Client: The target is a DUF3199 family protein from Eubacteriales: MADRPWVTPEEVKEYSEIPAVQQRSDARLTVDIARAEQYVITYTHNSFKEGDLPQAVKTAVLILAEAYGHNSAIAAREVKSETFDDYSYTAETSQISIEALDLAALLDDYVKAEPRNGVTLRMRKL

The starting nanobody, numbered sequentially, is: QVQLVESGGGLVQAGGSLRLSCAASGFTFSLHPMRWYRQAPGKEREWVAAIRPFVNSTYYADSVKGRFTISRDNAKNTVYLQMNSLKPEDTAVYYCNVPIFGGYHSSTKYWGQGTQVTVSA

How does it sit?

Consultant: Every structure and outcome here is predicted, with no binding measured. The binder's CDR3 lies along the target's N-terminal stretch, with Phe101 against target Glu11, Glu14, Tyr15, Lys58 and Leu62. Binder Arg35 in CDR1 and Arg52 in CDR2 form salt bridges with target Glu17 and Glu66, respectively.

Client: Can G102Q/H105W out-bind the starting design?

Consultant: No, it is predicted to fall short. Binder Gly102 grazes target Lys58, while His105 hydrogen-bonds to the backbone of target Pro5. The larger replacements may crowd CDR3, but no reliable pose emerges.

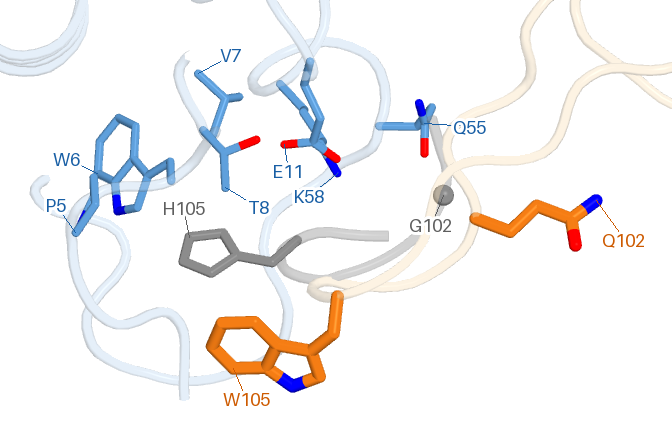
G102Q/H105W near target Pro5 and Lys58, with old side chains gray, new ones orange and target residues blue. Each close-up shows one of several predicted models, with close polar atoms joined by dashes; the discussion ignores those that don't recur across predictions.

Client: What is expected of Y104H/S107R?

Consultant: Binding is predicted to be impaired. Binder Tyr104 and Ser107 start out hydrogen-bonded to target Asp3 and Glu14, respectively. This candidate cannot be placed confidently, so the cause is unclear.

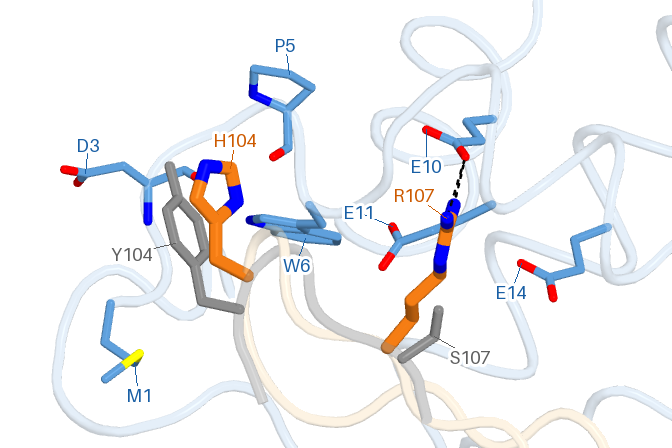
Y104H/S107R near target Asp3 and Glu14.

Client: With R35L/F54S/H105P/S106H, would binding stay the same?

Consultant: No, predicted binding drops sharply, and the pose is uncertain. Leucine cannot keep Arg35's salt bridge to target Glu17, nor is serine likely to match Phe54's packing on target Ile63 and Leu106, but any of the four mutations could contribute.

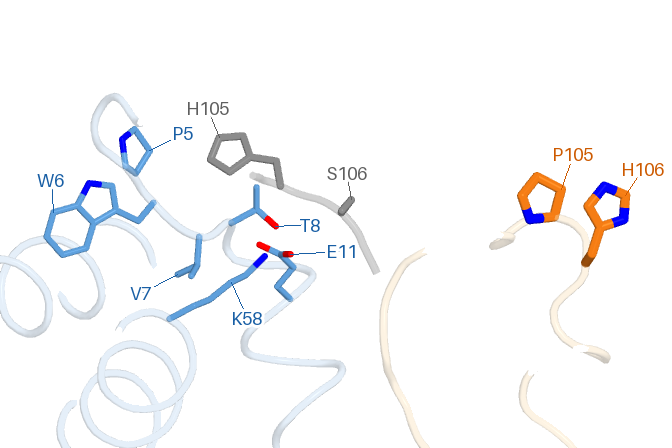
H105P/S106H, overlaid on the earlier pose, near target Pro5 and Glu11.

Client: Can F101Y/Y104N beat the starting design?

Consultant: No, it is modelled as weaker, without a dependable pose. Tyrosine adds a hydroxyl to the ring beside target Tyr15 and Leu62, perhaps unwelcome there, though the mutation at 104 could also matter.

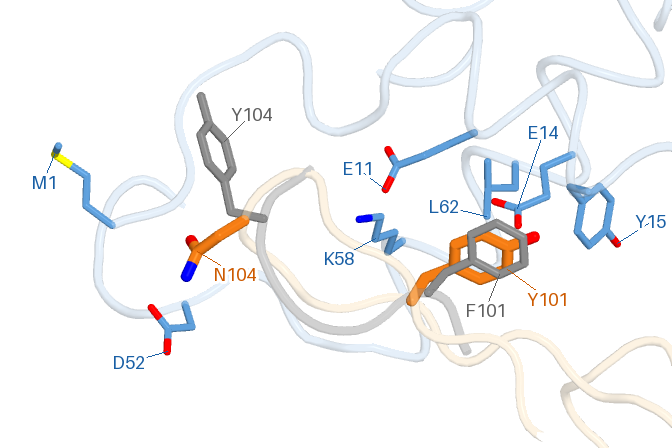
F101Y/Y104N near target Tyr15, Lys58 and Leu62.

Client: What is the outlook for P33A/P99V?

Consultant: Expected binding is much improved, making it the running best. Binder Val99 rests against target Glu14, which proline only brushed, while Ala33 eases away from target Tyr15. Binder Leu31 and Trp47 gain contacts with target Ala56 and Glu17, respectively. Removing two rigid prolines may let the loops settle.

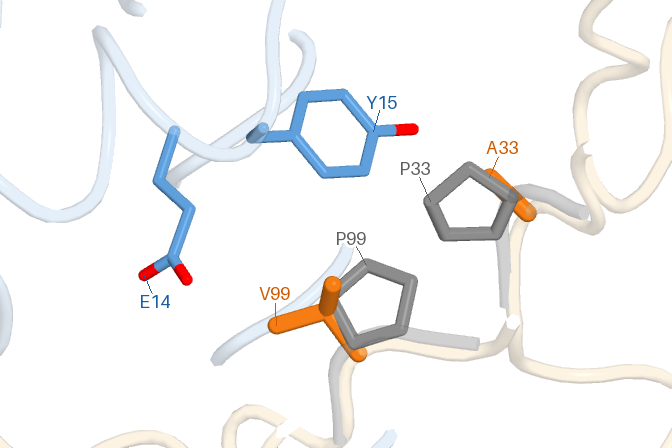
P33A/P99V near target Glu14 and Tyr15.

Client: Would A33T/V55I/F101L/H105W leave binding unchanged?

Consultant: No, a large decrease is predicted, with no trustworthy pose. Leucine may not cover the five target residues that binder Phe101 packs against, but three other mutations accompany it.

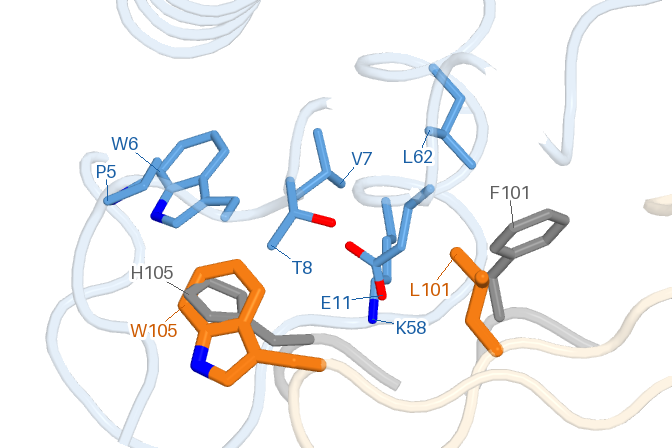
F101L/H105W near target Pro5, Lys58 and Leu62.

Client: Can Y59M/Y104W out-bind the running best?

Consultant: No, it falls far short in the prediction. Binder Met59 keeps tyrosine's contacts with target Glu17 and Ile18. Trp104, however, loses the hydrogen bond to target Asp3's backbone, and neighbouring His105 loses its own to target Pro5, suggesting a disturbed loop.

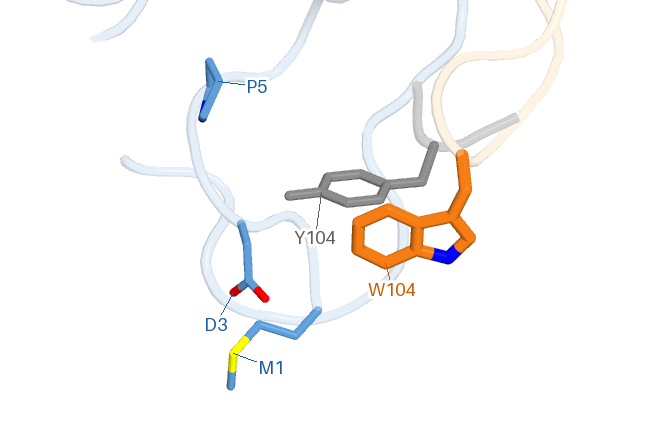
Y104W near target Met1, Asp3 and Pro5.

Client: How should H105K/S107R fare?

Consultant: It is expected to do much worse. Binder Arg107 forms salt bridges with target Glu10 and Glu14, but Val99 and Phe101 lose their packing on that same glutamate, Glu14. Binder Lys105 retains only target Thr8. The new charge pairs apparently fail to repay those losses.

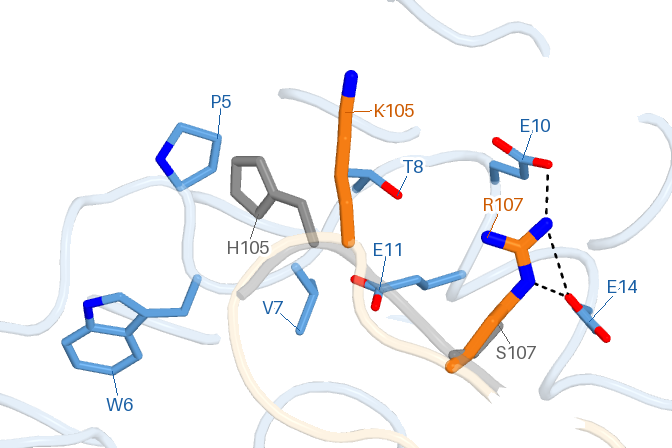
H105K/S107R near target Thr8, Glu10 and Glu14.

Client: With F54L/S57R, would binding hold steady?

Consultant: No, it is predicted to increase, so both mutations carry forward. Binder residue 54 trades target Ile63 for Ala105 while keeping Leu106, a hydrophobic patch that plausibly suits leucine. Binder Arg57 just reaches target Ile96, where serine had no lasting contact.

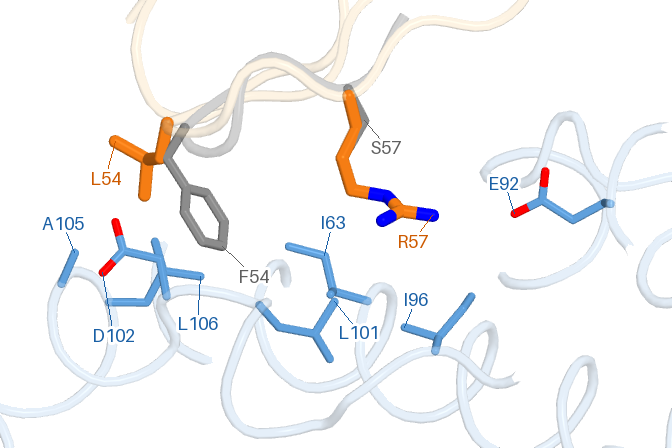
F54L/S57R near target Ile96, Ala105 and Leu106.

Client: Can R52N/R57V beat the running best?

Consultant: No, it is computed to be far weaker. Binder Asn52 replaces salt bridges to target Glu17 and Glu66 with a hydrogen bond to the latter, and Val57 loses target Ile96. Two binder backbone bonds to target Lys58 also go, though another forms.

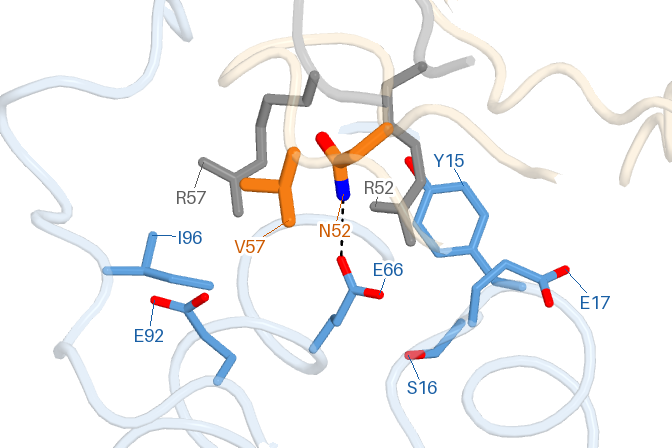
R52N/R57V near target Glu17, Glu66 and Ile96.

Client: What is expected of R35F/V99I?

Consultant: Predicted binding is severely impaired, with no credible pose. Phenylalanine cannot reproduce Arg35's salt bridge to target Glu17 or its hydrogen bond to target Tyr15's backbone. Binder Ile99 also adds bulk beside target Glu14.

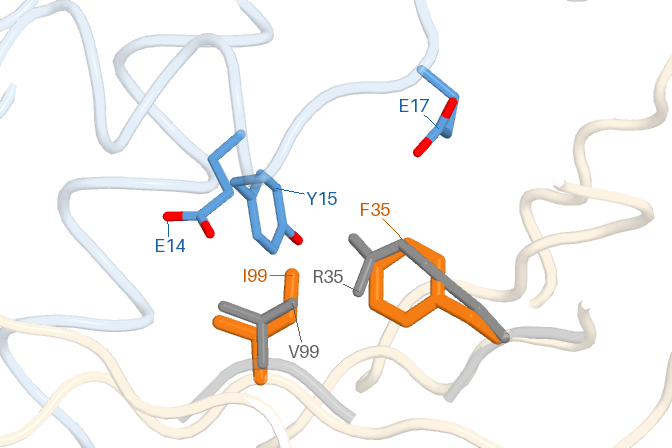
R35F/V99I near target Glu14, Tyr15 and Glu17.

Client: Would R52S/H105P preserve binding?

Consultant: No, predicted binding falls steeply, and the nanobody shifts position. Binder Ser52 now hydrogen-bonds to target Asp102, while Pro105 leaves target Pro5, Val7 and Thr8 and merely skims target Arg116. Proline may distort CDR3, although its effect is not isolated.

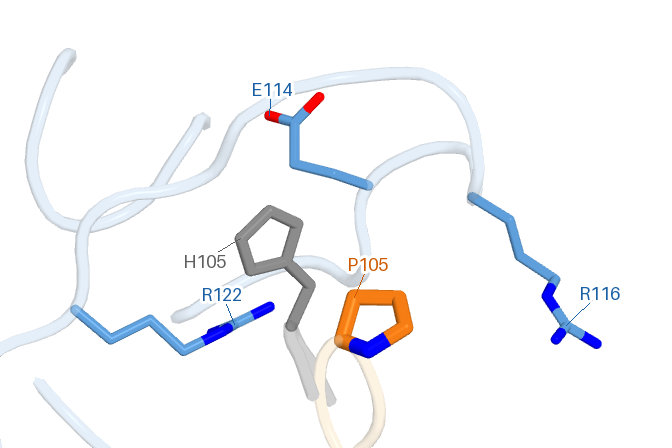
H105P near target Glu114, Arg116 and Arg122, with the old binder overlaid on the new pose.

Client: Can R57K/Y104H out-bind the running best?

Consultant: No, the prediction is a tie, and the running best stays. Binder Lys57 gives up a faint contact with target Ile96. Binder residue 104 leaves target Asp3 and, along with His105, bonds through its backbone to target Glu50. Gains and losses seem to balance.

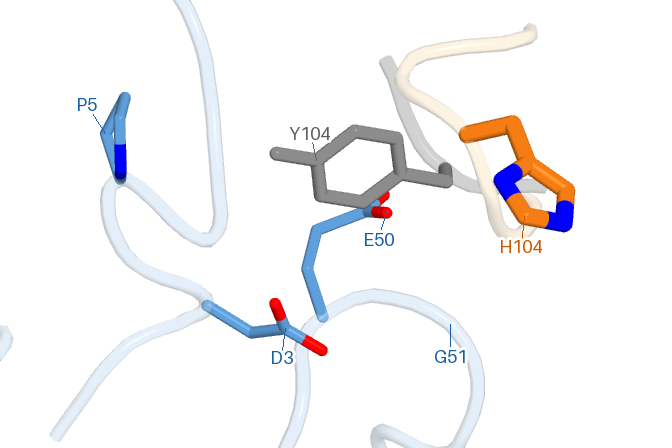
Y104H near target Asp3 and Glu50.

Client: What is the outlook for Y59I/F101W?

Consultant: Its predicted binding is far weaker than that of the running best. Binder Ile59 preserves the contacts with target Glu17 and Ile18, but Trp101 loses target Glu11 and Glu14, plus a backbone bond to target Lys58. The larger ring probably fits this site poorly.

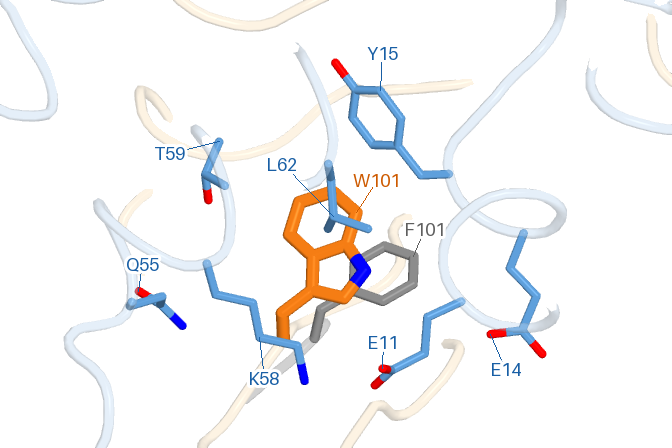
F101W near target Glu11, Glu14, Tyr15 and Lys58.

Client: With Y104K/S107H, would binding remain the same?

Consultant: No, a decrease is expected. Binder Lys104 loses target Asp3. Binder His107 trades serine's hydrogen bond to target Glu14 for packing, and Val99 loses contact there, as it did with arginine at 107. That position may need a small side chain.

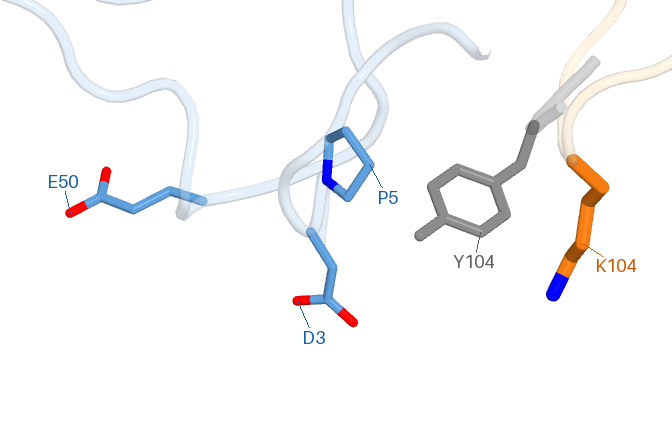
Y104K near target Asp3, Pro5 and Glu50.

Client: Can R52S/V55G/G103S/Y104T beat the running best?

Consultant: Yes, according to the prediction, and all four carry forward. The mutated residues actually lose contacts: 52 its salt bridges, 55 target Asp102, 103 a backbone bond to target Lys58, and 104 target Asp3. Yet binder Pro53 now nestles against target Tyr15, Thr59 and Ile63, so a slimmer CDR2 may sit closer. R52S also appeared in a candidate predicted to be much weaker, so context evidently matters.

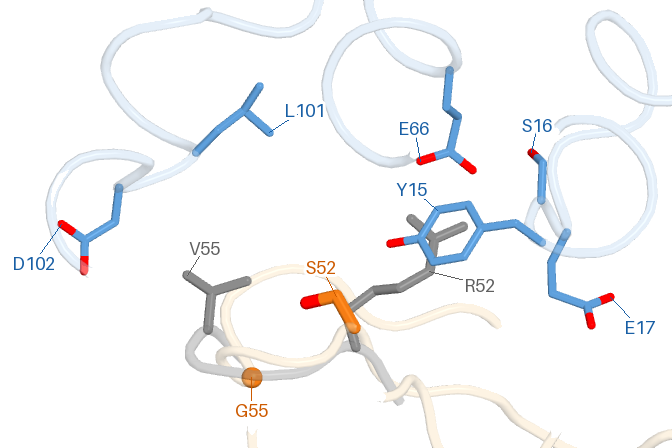
R52S/V55G near target Tyr15, Glu66 and Asp102.

Client: How should H32A/A50K/Y59N/H105R fare?

Consultant: It is expected to be comparable, so it is not adopted. Binder Lys50 gains salt bridges to target Glu17 and Glu66, and Arg105 swaps a bond to target Glu11 for bonds to the target backbone at Asp3 and Pro5. Perhaps offsetting this, binder Ala32 loses target Gln55, and Asn59 scarcely reaches target Ile18.

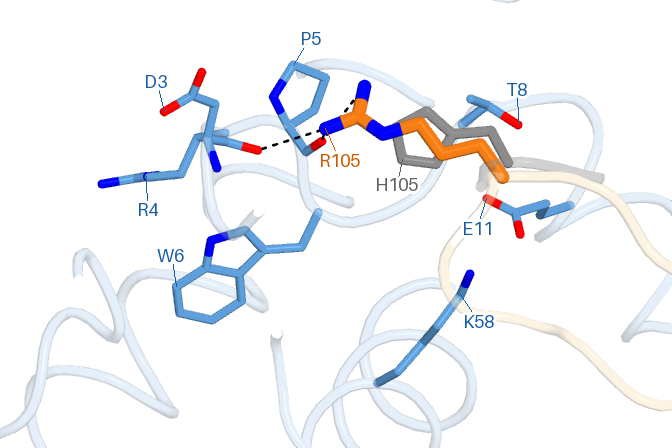
H105R near target Asp3, Pro5 and Glu11.

Client: Which design is best overall?

Consultant: The one carrying P33A/R52S/F54L/V55G/S57R/P99V/G103S/Y104T, predicted to bind far better than the start, with a confidently modelled interface: QVQLVESGGGLVQAGGSLRLSCAASGFTFSLHAMRWYRQAPGKEREWVAAISPLGNRTYYADSVKGRFTISRDNAKNTVYLQMNSLKPEDTAVYYCNVVIFGSTHSSTKYWGQGTQVTVSA

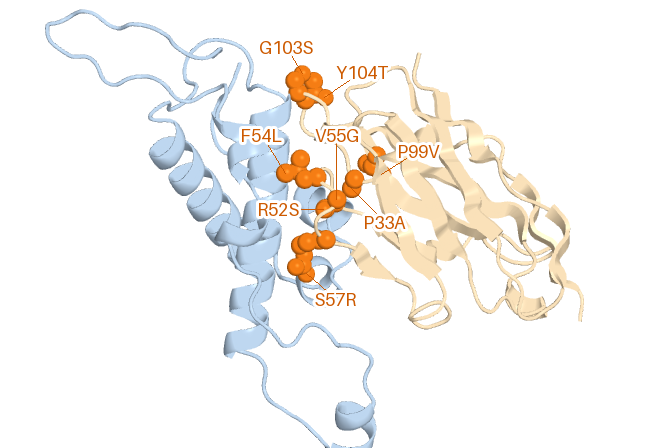
The final complex, target pale blue and binder pale orange, with mutated side chains as orange spheres.

Client: What does this target want from a binder?

Consultant: The predictions favor phenylalanine at binder position 101, against target Glu11, Glu14, Tyr15 and Leu62, and arginine at 35, paired with target Glu17. Around target Glu14, they favor valine at binder 99 and a small hydrogen-bonding serine at 107. Binder Pro53 and Leu54 supply hydrophobic packing, the first on target Tyr15 and Ile63, the second on target Ala105 and Leu106. Histidine at binder 105 suits target Thr8 and Glu11, though arginine appears in a tie.

The predictions discourage replacing binder Arg35 or Phe101, enlarging 107, or putting tryptophan or proline at 105. Extra salt bridges do not guarantee a gain, and binder Arg52 and Tyr104 are dispensable in a suitable combination. Since mutations always come in groups here, each single-position preference remains an inference.